# Mutating a nanobody against a bacterial FHA domain

The nanobody in this study covered a patch of β-strands and adjoining loops on a bacterial FHA domain-containing protein. The surface mixed charged, polar and hydrophobic side chains with exposed backbone.

Target sequence: MRGRLIVQATQAVLPLPVGRSEVFIGREDPVSNVFPDIDLTDHGGDEGGVSRRHARIFVQGGQLYLEDLNSTNFTYVNQQKLTPGQPHPLSNGDEIRFGRVKLTFSM

Starting nanobody: QVQLVESGGGLVQAGGSLRLSCAASGFTYSIDAWRWYRQAPGKEREWVAAIFVDTGNTYYADSVKGRFTISRDNAKNTVYLQMNSLKPEDTAVYYCNVLADIGGGRSEDYWGQGTQVTVSA

Predicted structure:
């Protein structure tokens, strides 16, 4: 898996783990032993309403997909709300929002 | 070892109905969601429907809304797809999918073998 998420507010770069076919996005919860691969806790995740298990990015047929995992405050791509459980293809330059946290996907 | 076994496929005339079942066995993980996918000849596999276990929320692809209903039986660890008003365009292999909580906040897909649905004109 190649690419990165860039936090729009700070320009922080969150690289997707190399050699993974799936990455998990959310807010950490040590009490419940939840540690996302892409951890938005320090990037506005709490105040932005990011769920502990918010979304995932995975590879299928050489294409990257983003899927909302029935989050409380939803996932948006280019201002369109994703249907939970329905994979959405990711493209270079897509604007992604998890709750109120905005990011850009870059290959 | 987790296994998903689909059943209920077959040949049906347009306008008819079928009910698919998917039974899970060997399951040691919590299930987040049950999904149905389908793959027509020469096409990519496409998502059809989902039901989330915690909330009971259901979601459908636009092409099947109002015709298909996903439901589950917790006691039998089984999900169903009720398919009404079938069209030739619904002809496909239908796959059951489970999104499982594998610990640490991570999820993984598990897939069934598929069951053929053929809708004749």
């Amino acid at each position: 898996m190649r690419g990165r998420l860039i936090v729009q507010a700070t320009q922080a770069v969150l690289p997707l783990p190399v050699g993974r076919s799936e990455v998990f996005i959310g807010r950490e919860d040590p009490v419940s032993n939840v540690f996302p691969d892409i951890d938005l806790t320090d990037h506005g995740g709490d105040e932005g309403g990011v769920s502990r298990r918010h979304a995932r990015i995975f590879v299928q047929g050489g294409q990257l997909y983003l899927e909302d995992l029935n989050s409380t405050n939803f996932t948006y791509v280019n201002q369109q709300k994703l249907t939970p459980g329905q994979p959405h293809p990711l493209s270079n330059g897509d604007e992604i929002r998890f709750g109120r946290v905005k990011l850009t996907f870059s290959m | 070892q987790v296994q998903l076994v689909e059943s209920g496929g077959g040949l049906v005339q347009a306008g008819g109905s079928l009910r698919l079942s998917c039974a899970a066995s060997g399951f040691t993980y919590s299930i987040d969601a049950w999904r149905w996918y389908r793959q027509a000849p020469g096409k990519e596999r496409e998502w059809v429907a989902a039901i989330f276990v915690d909330t009971g929320n259901t979601y459908y692809a636009d092409s099947v809304k109002g015709r298909f209903t996903i439901s589950r039986d917790n006691a039998k660890n089984t999900v169903y797809l009720q398919m009404n008003s079938l069209k030739p365009e619904d002809t496909a292999v239908y796959y059951c999918n489970v999104l499982a909580d594998i610990g640490g906040g991570r999820s993984e897909d598990y897939w069934g073998q598929g069951t053929q649905v053929t809708v004749s004109a």

All structures and changes in binding came from computation, and none was measured. Each candidate was made from the working design, the best sequence up to that point, and compared with it. Residues are numbered sequentially along each chain, without an antibody numbering scheme.

## N57T

On a first look, N57T seemed to hurt predicted binding. The nanobody's Asn57, in CDR2, had only grazed the target's loop residue Asn70. With the shorter, branched threonine, no reliable complex emerged, and so faint an original contact did little to explain why.

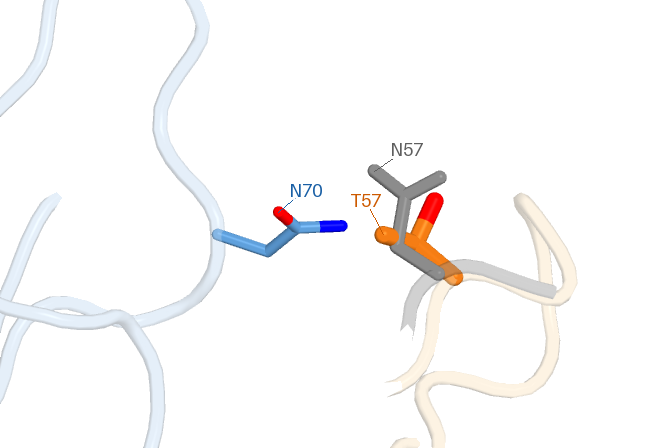
N57T beside target Asn70, with the old side chain in gray, the new one in orange and the target in blue. Throughout, dashed lines are the polar contacts of just the one model drawn; the text goes by what most predictions agree on, which may be fewer bonds.

## Y59A

The Y59A variant was expected to bind more weakly than the working design. Tyr59 of CDR2 had hydrogen-bonded to the target's Asn70 and rested against its Thr83 and Pro84. The alanine variant could not be placed with confidence, plausibly because a methyl group supplies neither the hydroxyl nor the broad face of the ring.

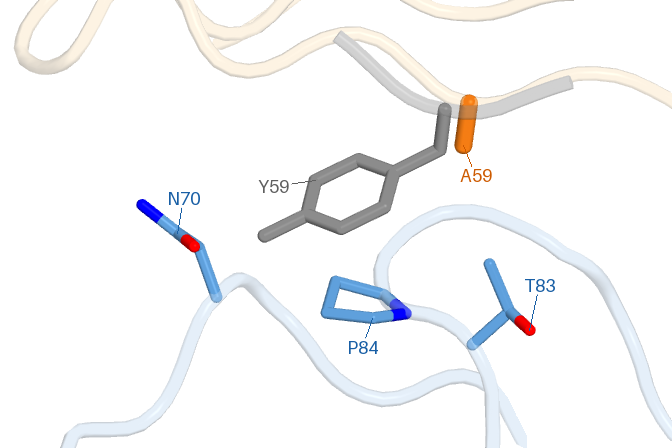
Y59A with target Asn70, Thr83 and Pro84.

## D109L

D109L yielded a binder predicted to grip the target less firmly. Asp109 in CDR3 had formed a salt bridge with Arg56, on a target strand, whereas leucine merely lay against that arginine. The backbone of the nanobody's Gly105 also lost its hydrogen bond to the target's Arg53. Leucine apparently offered too little in return for these polar interactions.

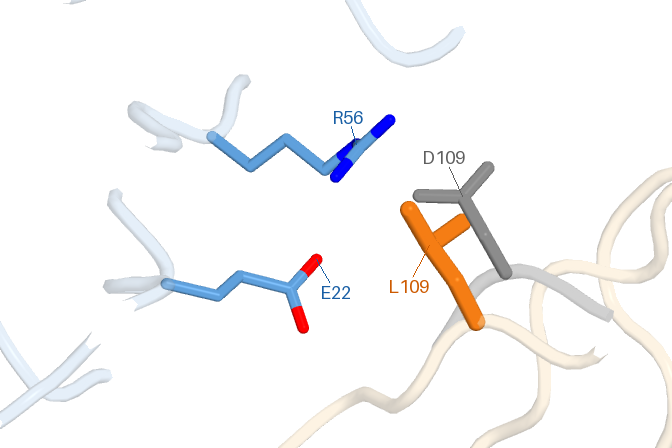
D109L with target Glu22 and Arg56.

## R35Y

R35Y appeared to help binding in the model. Arg35 of CDR1 had made a salt bridge with the target's Glu67, but at the price of sitting near the positively charged Arg56. Tyrosine hydrogen-bonded to Glu67 and packed against both that residue and the target's Gly85. Elsewhere, framework Tyr37 gained contact with the target's Pro87.

A neutral hydrogen-bond donor probably suited this spot because it could engage the acid without repelling the neighboring base. R35Y entered the working design.

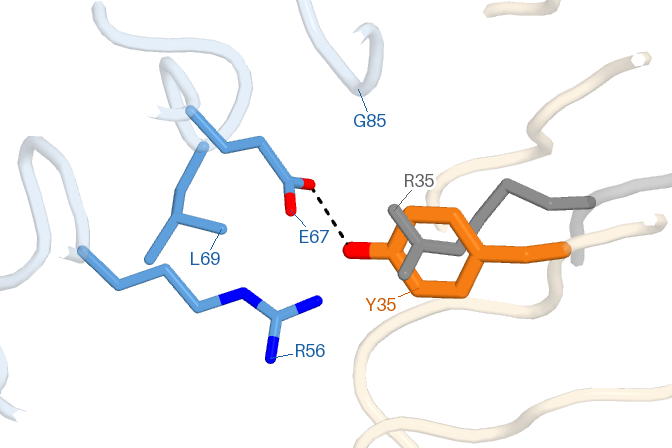
R35Y with target Arg56, Glu67, Leu69 and Gly85.

## N57L

For N57L, the expectation was much weaker binding. In the updated working design, the nanobody's Asn57 hydrogen-bonded to the target's Asn70, which leucine only brushed. The two side chains are similar in size, so the loss of the polar amide was the likely cause.

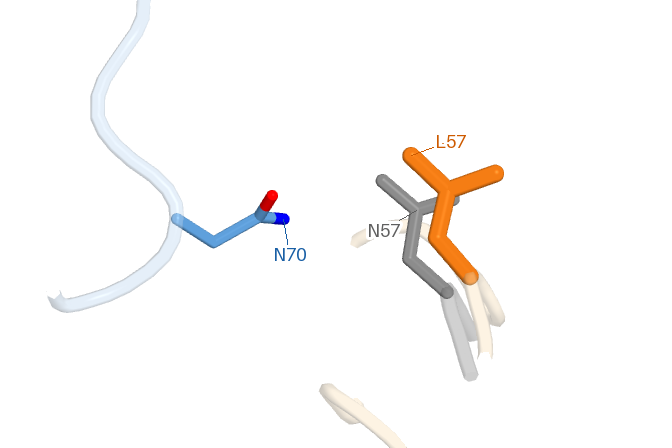
N57L beside target Asn70.

## G104D

G104D loosened the predicted grip on the target. Gly104 in CDR3 had scarcely reached the target's Asn33 and Phe35, and aspartate did no more. These contacts left the result unexplained, although replacing glycine can restrict the shapes available to a loop.

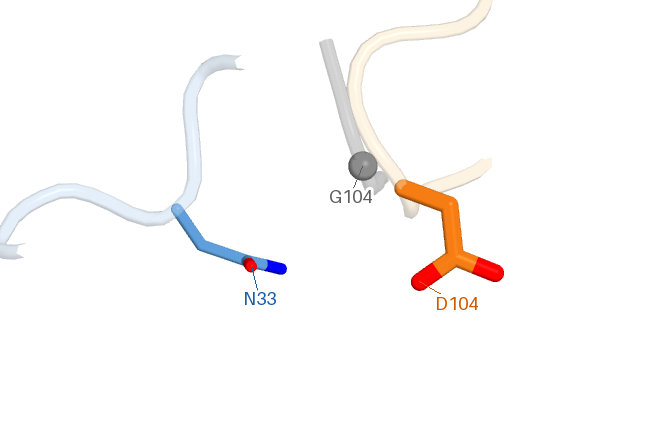
G104D near target Asn33.

## L99I

L99I seemed to impair modelled binding. Leucine and isoleucine at this CDR3 position both packed against the target's Phe24 and Arg56, so the change was not one of partners. Isoleucine branches closer to the backbone and may have fitted the same space less comfortably.

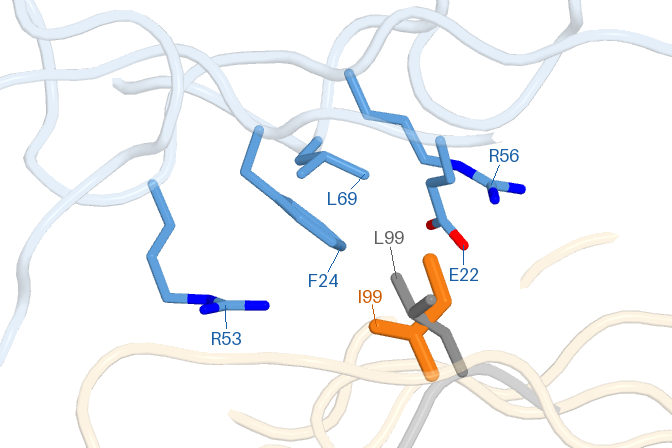
L99I with target Glu22, Phe24, Arg53, Arg56 and Leu69.

## D32F

The D32F variant was expected to bind more strongly than the working design. Asp32 in CDR1 had formed a salt bridge with the target's Arg53, and phenylalanine packed against that residue instead.

An aromatic ring can lie along an arginine's flat guanidinium group or its aliphatic stem, and it costs less to remove from water than a carboxylate does. That may explain why packing outperformed the charge pair. D32F was carried forward alongside R35Y.

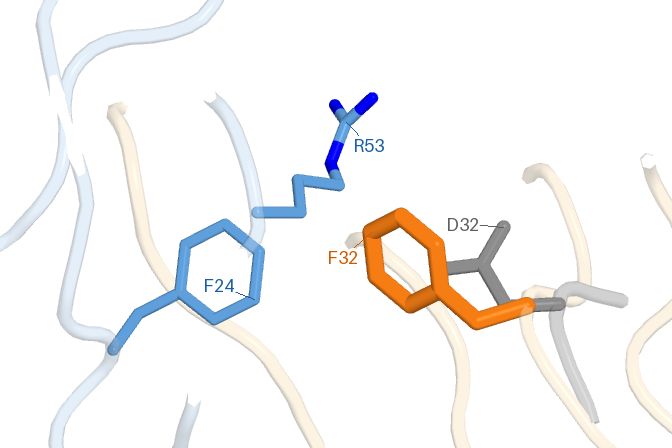
D32F with target Phe24 and Arg53.

## N57S

N57S gave a binder predicted to hold the target far less firmly. The hydrogen bond from the nanobody's Asn57 to the target's Asn70 had no clear replacement, as the variant's position remained uncertain. Together with the threonine and leucine results, this suggested that the site needed both the reach and the polarity of asparagine.

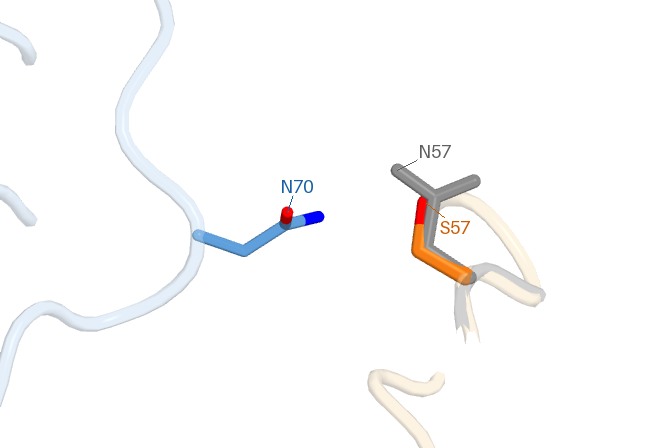
N57S laid onto the earlier design's pose, beside target Asn70.

## T55V

T55V appeared to damage predicted binding severely. Thr55 of CDR2 had also hydrogen-bonded to the target's Asn70, while valine made only glancing contact. Valine has nearly the shape of threonine, with a methyl in place of the hydroxyl, so this comparison pointed to the hydrogen bond as the valuable feature.

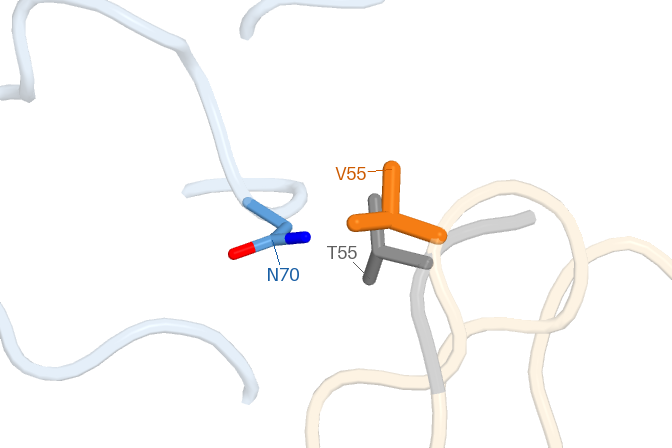
T55V beside target Asn70.

## Y35W

With Y35W, binding was expected to fall far below that of the working design. The nanobody's Tyr35 had hydrogen-bonded to Glu67 and packed against Glu67 and Gly85 on the target. Tryptophan kept a hydrogen bond to Glu67, made another to the backbone of Gly85, and pressed against Arg56, Glu67 and Leu69.

These apparently favorable contacts did not account for the outcome. The larger ring may have crowded the site, a reminder that added contact need not improve the fit.

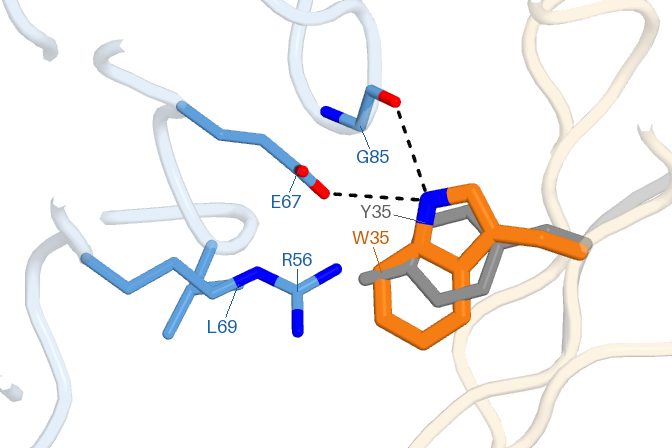
Y35W with target Arg56, Glu67, Leu69 and Gly85.

## T55I

T55I produced a much weaker predicted grip. Isoleucine lacked the hydroxyl through which the nanobody's Thr55 had engaged the target's Asn70, and the model settled on no dependable binding geometry. As with valine, hydrocarbon seemed a poor substitute for a polar group here.

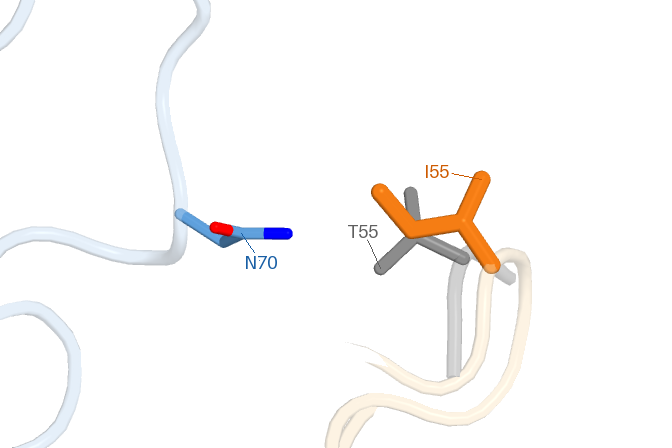
T55I laid onto the earlier design's pose, beside target Asn70.

## E108R

E108R seemed to hurt modelled binding badly. Glu108 in CDR3 had kept no consistent contact with the target, and the arginine variant gave no trustworthy complex, so direct contacts offered no explanation. The charge reversal might have disturbed the loop or been unwelcome near a surface bearing arginines of its own.

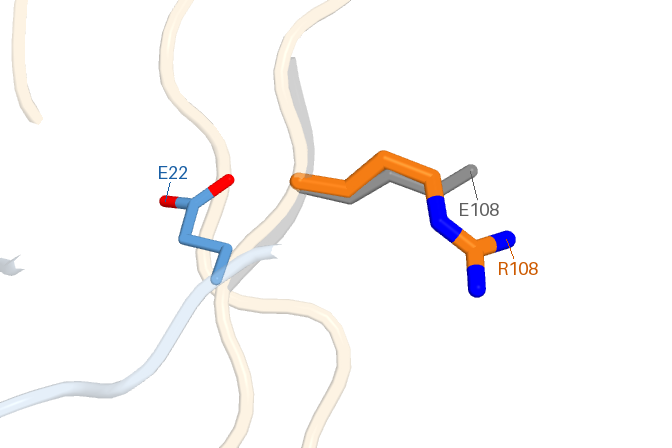
E108R laid onto the earlier design's pose, with target Glu22.

## D109G

For D109G, stronger binding was expected. In the working design, the nanobody's Asp109 still paired with the target's Arg56, but it also lay close to the negatively charged Glu22. Glycine gave up the salt bridge, removed the like-charge encounter and hydrogen-bonded to Glu22 through its backbone.

Leucine had also removed the charge, in an earlier design, yet had fared worse than aspartate. The benefit therefore probably depended on glycine's small size or flexibility, which could let the main chain approach the target. D109G joined the working design.

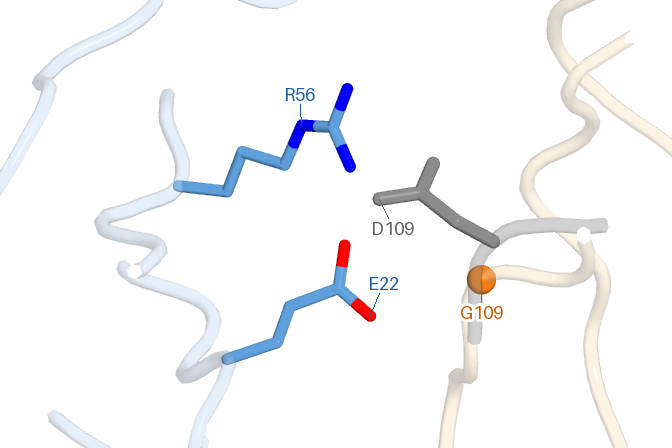
D109G with target Glu22 and Arg56.

## Y35Q

Y35Q yielded a binder predicted to grip far less tightly. The nanobody's Tyr35 had combined a hydrogen bond to the target's Glu67 with packing on Glu67 and Gly85, and with glutamine the docking became uncertain. Glutamine can donate hydrogen bonds but lacks a rigid ring. Considered with arginine and tryptophan, it suggested that tyrosine's particular size and shape mattered.

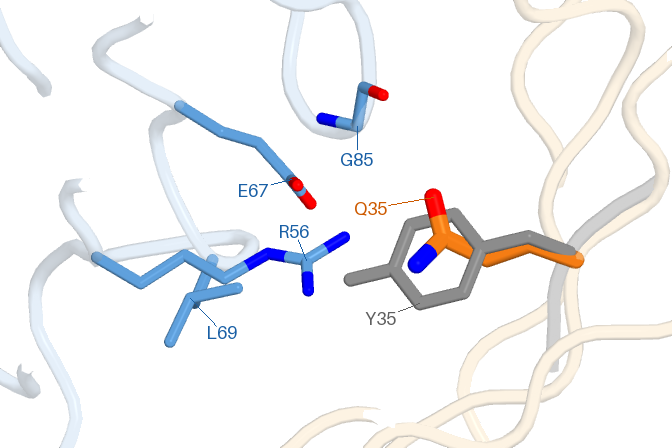
Y35Q laid onto the earlier design's pose, with target Arg56, Glu67, Leu69 and Gly85.

## F32R

F32R appeared to weaken predicted binding greatly. The nanobody's Phe32 had rested on the target's Arg53, but the variant adopted a different pose. There Arg32 formed a salt bridge with the target's Glu67, hydrogen-bonded to the backbone of Gly85 and packed on Pro87, while lying near the like-charged Arg56. Repulsion from Arg53 may have disfavored the original arrangement, and the new contacts apparently did not compensate.

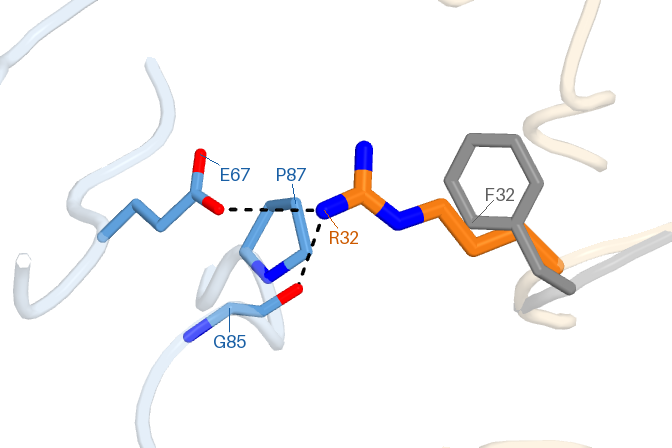
F32R with the old binder laid onto the new pose, showing target Glu67, Gly85 and Pro87.

## The resulting design

The best design combined R35Y, D32F and D109G. Its interface was modelled with confidence, and its predicted binding was far stronger than that of the starting nanobody.

Final sequence: QVQLVESGGGLVQAGGSLRLSCAASGFTYSIFAWYWYRQAPGKEREWVAAIFVDTGNTYYADSVKGRFTISRDNAKNTVYLQMNSLKPEDTAVYYCNVLADIGGGRSEGYWGQGTQVTVSA

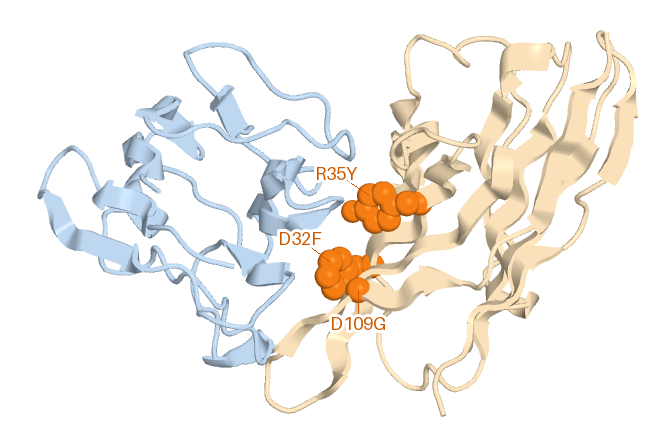
The whole final complex, with the target in pale blue, the nanobody in pale orange and the side chains that differ from the start as orange spheres.

## What the predictions favored for this target

Around the target's Asn70, the predictions favored precise polar partners from CDR2: Thr55, Asn57 and Tyr59. The neighboring target loop, from Thr83 to Pro87, was covered by aromatic side chains, including the nanobody's Tyr37, Trp47, Phe52 and Tyr59, although only Tyr59 among these was tested by mutation.

The target's charged residues did not always call for opposite charges. The model preferred phenylalanine at nanobody position 32 against Arg53, tyrosine at 35 against Glu67, and glycine at 109 with its backbone bonded to Glu22. The nanobody's Asp101 retained a salt bridge to Arg53, and leucine at 99 suited the patch formed by the target's Phe24, Arg56 and Leu69.

The predictions argued against shortening the partners of Asn70 or making them hydrophobic, replacing Tyr35 with a bulkier or more flexible residue, and putting arginine at nanobody positions 32 or 108, aspartate at 104 or leucine at 109. Where the target set an acid beside a base, they favored a well-fitting neutral group over a salt bridge that brought like charges together.